Side-chain replacements in a minibinder against a Kocuria YgjP-like protein

The starting design is a 78-residue minibinder that lays its first strand alongside a strand of its target, a YgjP-like metallopeptidase domain-containing protein from Kocuria.

Target: MPSRRAPQPPADLPEIIVQRSARRTKTVSAHFSGDAIVLAVPQRATRAQIDHWSATLVPKVLAKRRAAESAARSRSTDTALEEMARRLSEAYLDGAARPTSVRWSTRQHSRWGSATPSTGTIRIAHRLAQAPEWVLETVVLHELVHLLEAHHNERFWSLARRHPRANDAAQFLDGVAWAESHGAGEAPRTGTEEAPRDPAH

Starting design: MTREELIDFLEGDGEVYDVVQDVLNLKEDDIVPFLHYYEDEDGNRYQAEIDMEIEYDPENDTYEAKITDIKVKKLKKR

Co-folded model of the target and the binder:
Amino acid sequence: MPSRRAPQPPADLPEIIVQRSARRTKTVSAHFSGDAIVLAVPQRATRAQIDHWSATLVPKVLAKRRAAESAARSRSTDTALEEMARRLSEAYLDGAARPTSVRWSTRQHSRWGSATPSTGTIRIAHRLAQAPEWVLETVVLHELVHLLEAHHNERFWSLARRHPRANDAAQFLDGVAWAESHGAGEAPRTGTEEAPRDPAH
Amino acid sequence: MTREELIDFLEGDGEVYDVVQDVLNLKEDDIVPFLHYYEDEDGNRYQAEIDMEIEYDPENDTYEAKITDIKVKKLKKR
């Protein structure tokens, strides 16, 4: 029994649906609709014309979808975090915190993040990627403030607590830490950057 | 014909306008390539391959399609 949804690729070649339109006399276009590519053609298009147009447009539509998917994955790993850090510094610190890099860390074994003021680098634990955004924002703001204030003094806390949900985020993070120490079975990380610069701690 | 003149010519075409509206209404991709066939005053035939990108205009809360690339090929005589 032939199946239209599983041609034997290479890879998942999308179904191609030909859509004829009386409105079209001189244009041909292609676009995804769900998982299929719709090739929109003139009403009187011949089979040979459709084959030609499909060979021209389908590879382009497919390549653009895949490039967009790859770019979106790249943006959601580090670029969004860098943009969040920039926005938070502008919103709460008058733009004074200017990190040289802000990155997710999949090897970060400290609690939530770290800052290295001498180089301006910030690392955020990748496990916070799934946290509510307001929690993530509080952690990023905390590390930004470390670029300005080395110690947890009164000025540090006056800056780090400017996020409207800072207290809620601290409670959320306490809850996560409790759950990880009671249910995770994972040993504490040796050499952790646990110095309590995190407002939740 | 300059690139800008070609863009103006294409944007004034009603069928091109309909393709742009289809892209805006379907919004499946940021860029949708399409082919447009036209003739000049001497009867020479051309194929324009047109790439578009959808931009959001936050001031007006609208989406607009912009032509980002055009490749023109002169066609053989019929």

Every structure and every change in binding here is computed, not measured.

Binder L35 and Y37 form backbone hydrogen bonds with target V28 and K26, while binder I31, P33 and L35 lean against a helical target surface made of W53, L57, K60, V61 and K64. From the binder's second helix, E15 reaches into the target loop at R24, T25 and K26. Binder D13, D18 and E49 form salt bridges with target K26, R23 and K60, respectively. Each trial is built on and compared with the current lead, initially this design.

1. Binder V32, on the first strand, rests against target H31. What happens to binding with V32->L? It is predicted to weaken greatly, and the starting design stays. The variant cannot be placed reliably on the target, so no contacts explain why a slightly larger side chain costs so much in this design.

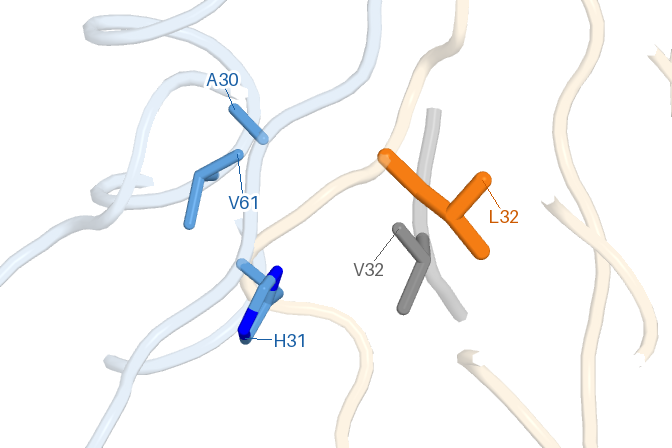
V32->L near target A30, H31 and V61, with the old side chain gray, the new one orange and target residues blue. Dashes in these pictures mark polar contacts in a single prediction; the text goes by what most predictions agree on, which may be fewer bonds.

2. Binder D51, on the second strand, only grazes target K64. Is binding preserved, improved or reduced after D51->P? Sharply reduced, in the prediction, with no dependable bound arrangement. Proline lacks a backbone NH and restricts the chain's shape, so it may disrupt the binder's own sheet.

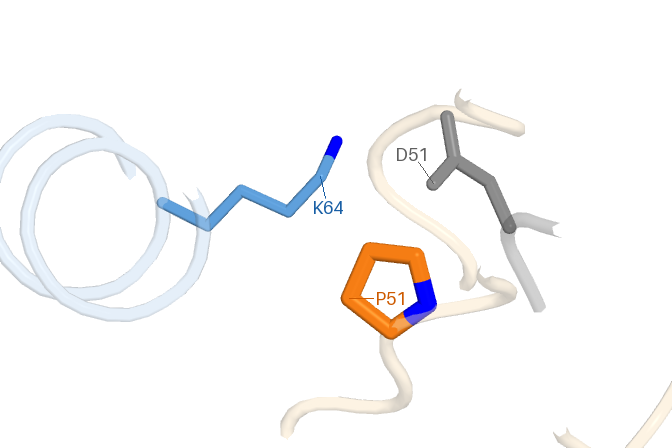
D51->P beside target K64.

3. Binder D22, on the second helix, brushes target R24. Does D22->W give better affinity than the current lead has? No, predicted affinity is far poorer, and the binder's placement becomes uncertain. Perhaps the bulky ring lacks room, or the negative charge is useful near this basic loop.

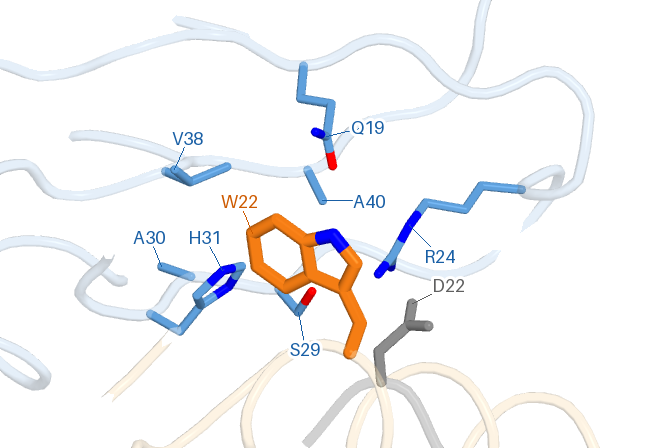
D22->W with target residues including R24, S29, A30 and H31.

4. Binder E15 hydrogen-bonds to the backbone of target T25, K26 and T27 and to both threonine side chains. Should we expect E15->N to keep, gain or lose binding? It is likely to lose a great deal, and no trustworthy complex emerges. Shorter and uncharged, asparagine probably cannot reproduce that network.

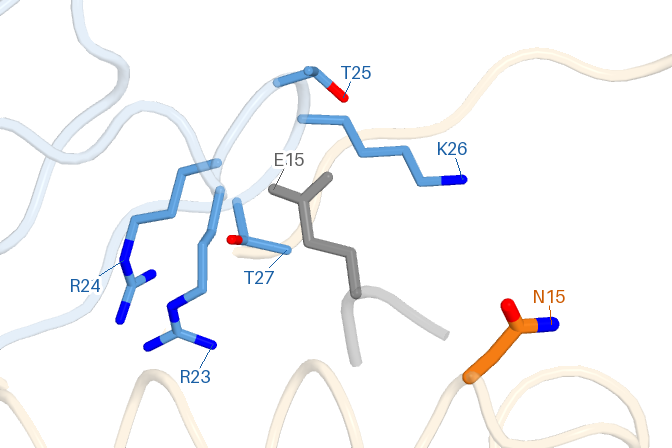
E15->N beside target R23 through T27.

5. Binder D30, on the first strand, has no consistent partner on the target. In brief, what is the expected effect of D30->N? It is expected to enhance binding, and the variant becomes the current lead. N30 hydrogen-bonds to the backbone of target F32, plausibly because its amide can donate a hydrogen bond where aspartate can only accept.

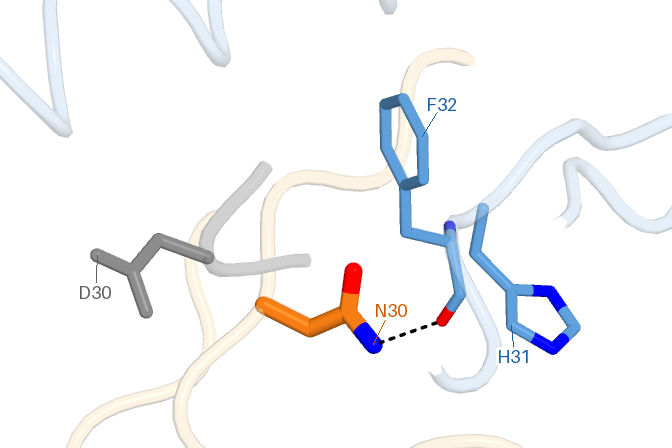
D30->N near target H31 and F32.

6. Binder N30 now holds the backbone of target F32. Does N30->Y make the binder stickier? No, it is predicted to be less sticky, so N30 stays. Tyrosine merely skims target H31 and the hydrogen bond disappears, suggesting that a short, well-placed amide is worth more here than a large ring.

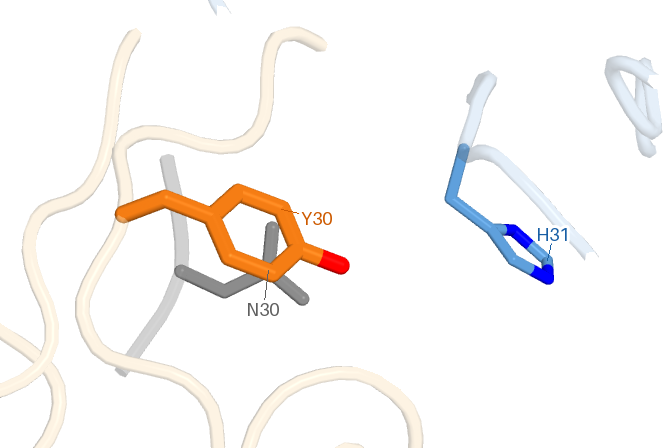
N30->Y beside target H31.

7. Binder P33 pairs its backbone with target A30 and nestles against L57, K60 and V61. What happens if we go with P33->I? Predicted binding improves, making this the current lead. I33 keeps those contacts and reaches target K64, so it probably fills the space against the helix better. Elsewhere, binder V23 meets target H31 and binder N30 settles against target F32, while binder D13 and E15 lose their salt bridge and packing, respectively, with target K26, and binder V19 leaves target T27.

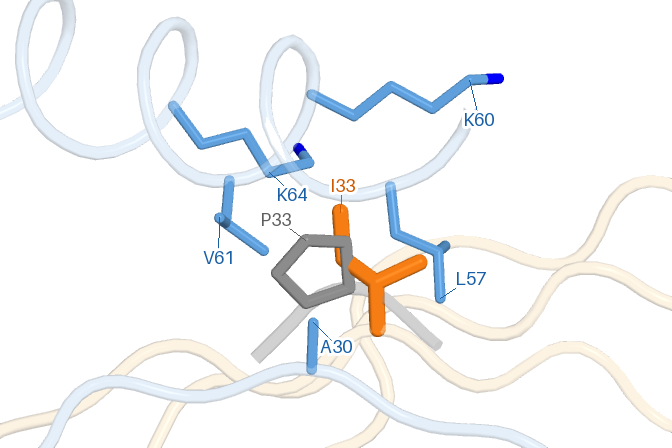
P33->I among target A30, L57, K60, V61 and K64.

8. Binder E59 sits in a loop near target D168, another negative charge. Does E59->D preserve, improve or reduce binding? Modelled binding is preserved, and the lead is unchanged. The shorter aspartate still places like charges together, so the local chemistry hardly differs.

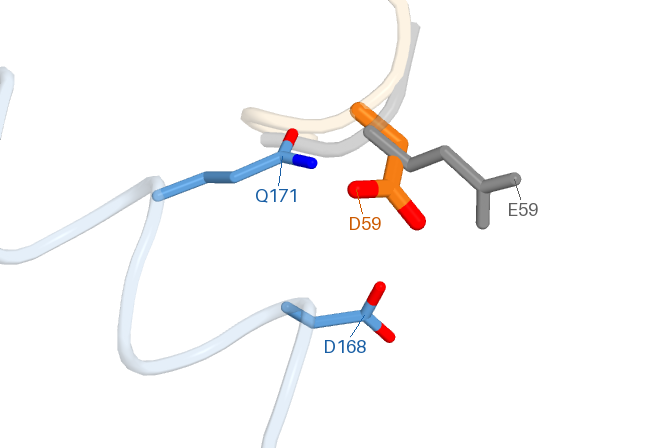
E59->D near target D168 and Q171.

9. E59->Q removes that binder charge beside target D168. Does it give better affinity than the current lead has? No, computed affinity is about equal, and E59 stays. Glutamine makes no lasting target contact, and the repulsion it relieves is presumably minor.

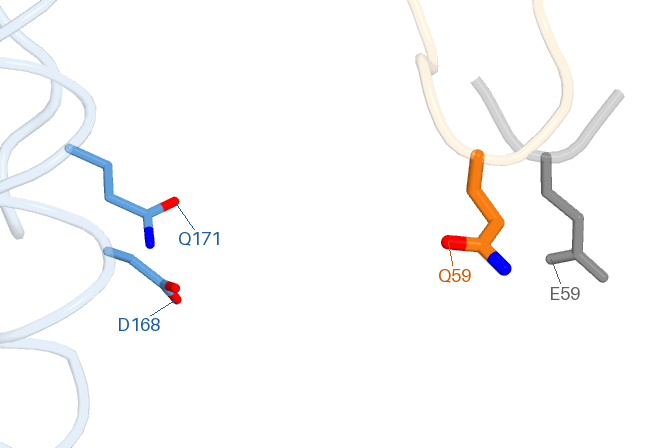
E59->Q near target D168 and Q171.

10. Binder D18, on the second helix, lies against target R23 in a salt bridge. Would you expect D18->Y to keep, gain or lose binding? It is predicted to keep it, without displacing the lead. Tyrosine still touches R23, and binder D13 regains its bridge to target K26, which together may offset the lost charge pair.

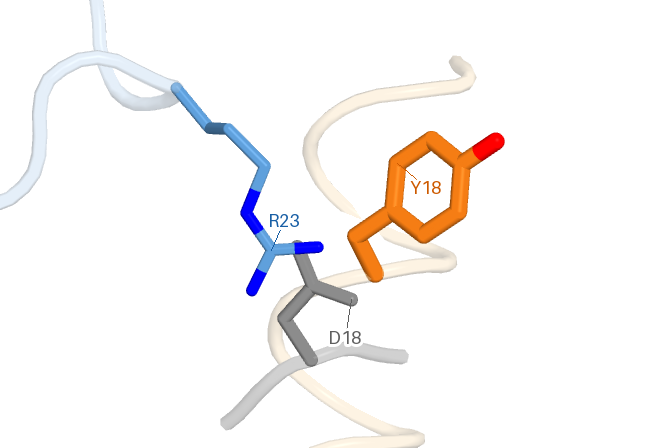
D18->Y beside target R23.

11. Binder L35 pairs its backbone with target V28 and touches L57. What effect should L35->I have on binding? Essentially none is expected, so L35 stays. Isoleucine keeps both interactions, suggesting that either hydrophobic shape serves. Binder D13 and E15 regain contacts with target K26, and binder D22 bridges to target R23, without evident benefit.

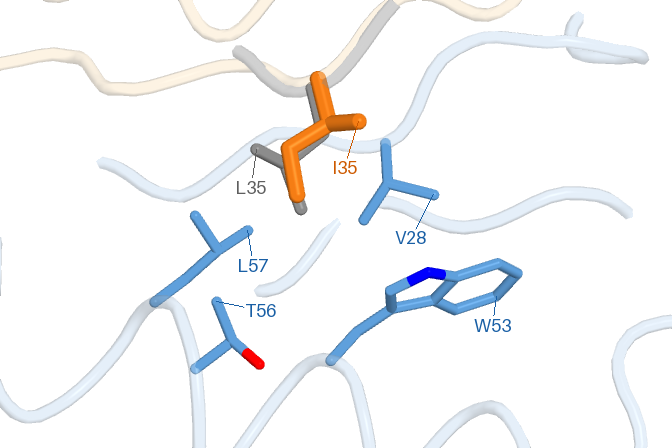
L35->I among target V28, W53, T56 and L57.

12. Binder V19, on the second helix, has only glancing contact with target R24, S29 and H31. Is the binder stickier with V19->I? No, it is modelled as about equally sticky, and V19 stays. Isoleucine sits more fully against target R24, T27 and S29, so added contact alone seems insufficient here.

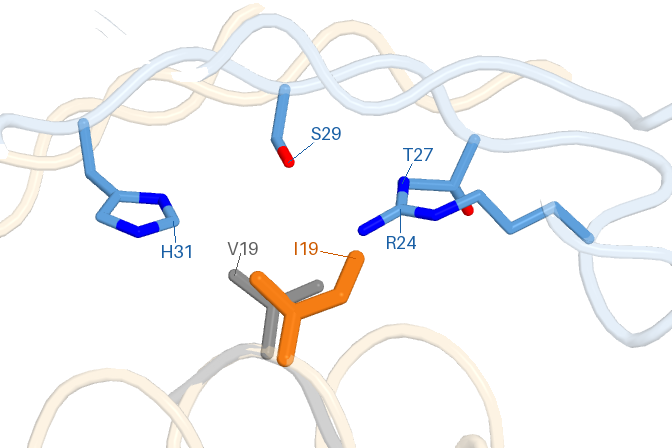
V19->I near target R24, T27, S29 and H31.

13. Binder E49, on the second strand, lies along target K60 and pairs with its charge. What happens to binding with E49->L? The prediction is roughly unchanged, as is the lead. Leucine keeps the packing without the salt bridge. Binder D13, E15 and V19 gain contacts at target K26 and T27, while binder N30 and V32 lose packing at target F32 and H31, so gains and losses may cancel.

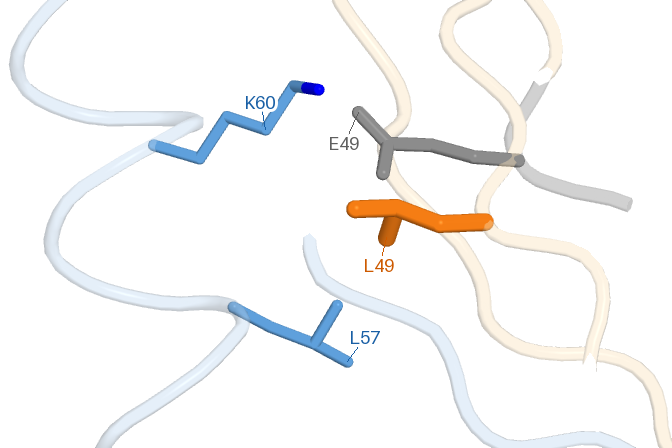
E49->L near target L57 and K60.

14. Binder V19 lightly touches target R24, S29 and H31, and binder F34, on the first strand, rests on target S29. Is binding preserved, improved or reduced by V19->I with F34->W? It is predicted to be greatly reduced, and neither is kept. The binder sits differently, with I19 against target K26 and W34 just reaching it. Since V19->I alone is neutral, the bulky tryptophan is the likely cause, by itself or in combination.

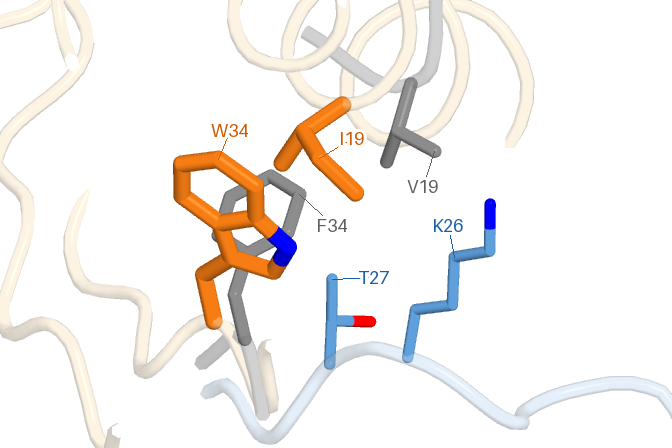
V19->I and F34->W near target K26 and T27.

15. On the binder's first strand, V32 touches target H31, while H36 lies against target K26 and hydrogen-bonds to T27. Do V32->L and H36->F together give better affinity? Yes, predicted affinity is better, and both enter the current lead. L32 only grazes target S29, A30 and H31, and F36 stays against K26 without the hydrogen bond. Binder D13, E15 and V19 recover contacts at target K26 and T27. Phenylalanine may suit the lysine's hydrocarbon stem, but neither replacement is tested alone in this background. The contrast with trial 1 suggests that the effect of L32 depends on its neighbours.

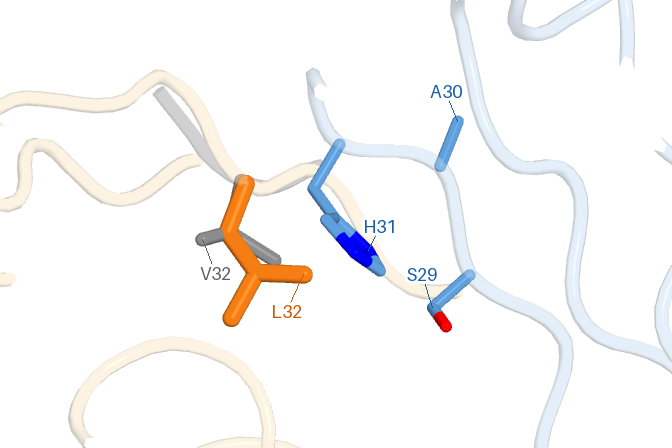
V32->L near target S29, A30 and H31.

16. Binder E15 still hydrogen-bonds across target T25, K26 and T27. Is E15->D expected to keep, gain or lose binding? It is likely to lose binding, so E15 stays. Aspartate touches target R24 but makes none of those hydrogen bonds. Binder L32 also settles against target H31, and binder V19 leaves target T27. With charge unchanged, shorter reach is the probable cause.

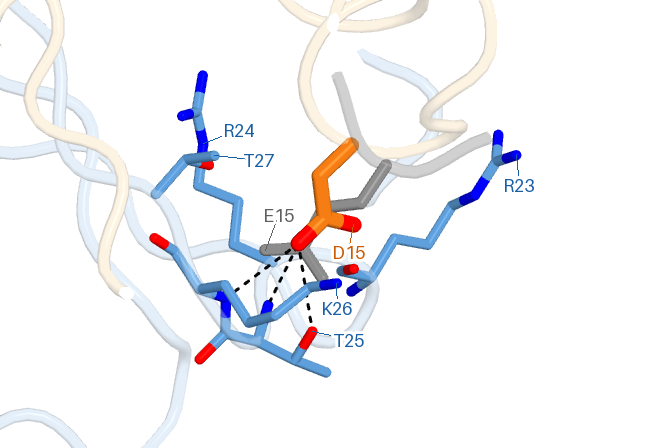
E15->D beside target R23 through T27.

17. Binder E15 grips that same loop, while binder I33 lies against target L57, K60, V61 and K64. What is the expected effect of E15->D with I33->E? Binding is expected to diminish greatly, and the lead stands. D15 holds only target T25 and the K26 backbone. E33 keeps the strand pairing and forms salt bridges with target K60 and K64, but loses L57. Binder D51 also bridges to target K60, and binder I31 leaves target F32. The drop exceeds that for E15->D alone, suggesting that charge pairs substitute poorly for hydrophobic packing here.

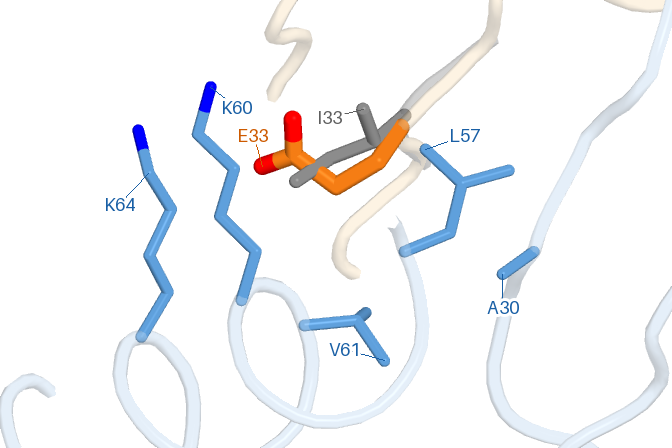
I33->E among target A30, L57, K60, V61 and K64.

18. Binder V23, on the second helix, rests against target H31. Does V23->L make the binder stickier? No, it is computed to be less sticky, and V23 stays. Leucine still touches H31, as binder L32 now does, but binder V19 shifts from target T27 to R24 and binder I31 loses target V61. The extra bulk may nudge the interface out of its fit.

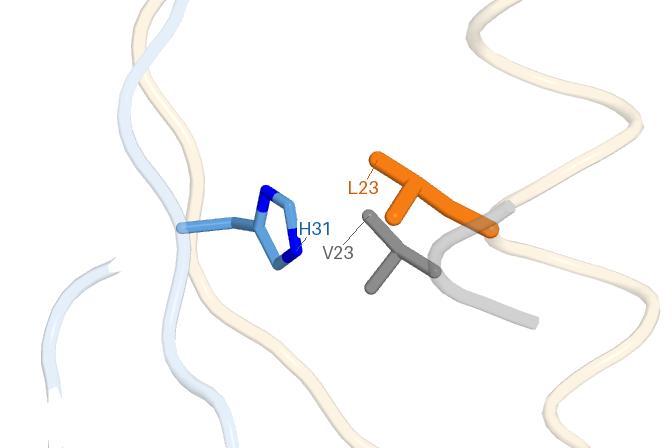
V23->L beside target H31.

The best design overall comes from trial 15. It carries D30->N, V32->L, P33->I and H36->F, and is predicted to bind far better than the start, with a confidently modelled interface.

Final design: MTREELIDFLEGDGEVYDVVQDVLNLKEDNILIFLFYYEDEDGNRYQAEIDMEIEYDPENDTYEAKITDIKVKKLKKR

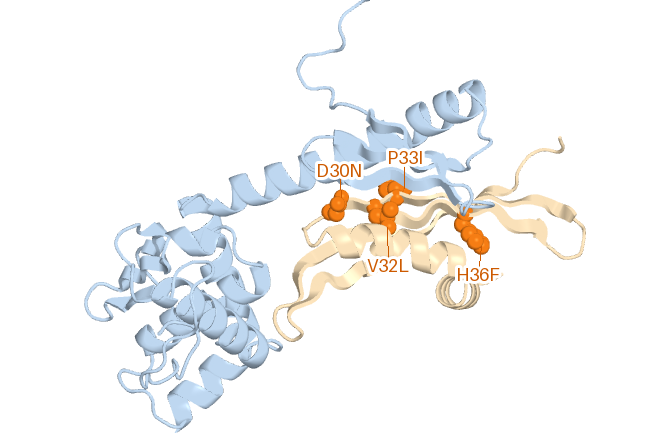
The final complex, with the target pale blue, the binder pale orange and side chains that differ from the start as orange spheres.

What, then, does this target want? The predictions favor a binder strand whose positions 33, 35 and 37 pair with the backbone of target A30, V28 and K26. Toward the target's helical surface they favor hydrophobic side chains: isoleucine at 33 and leucine or isoleucine at 35, alongside the untested I31. They also favor asparagine at binder position 30 for the backbone of target F32, and glutamate at 15 to reach target T25 through T27. Binder L32 and F36 are supported only as a pair.

The salt bridges from binder D18 and E49 each appear dispensable, and positions 19 and 59 tolerate the modest changes tried. In the binder, the predictions argue against shortening residue 15, putting an acid at 33 or proline at 51, and adding bulk at 22, 23, 30 or, probably, 34.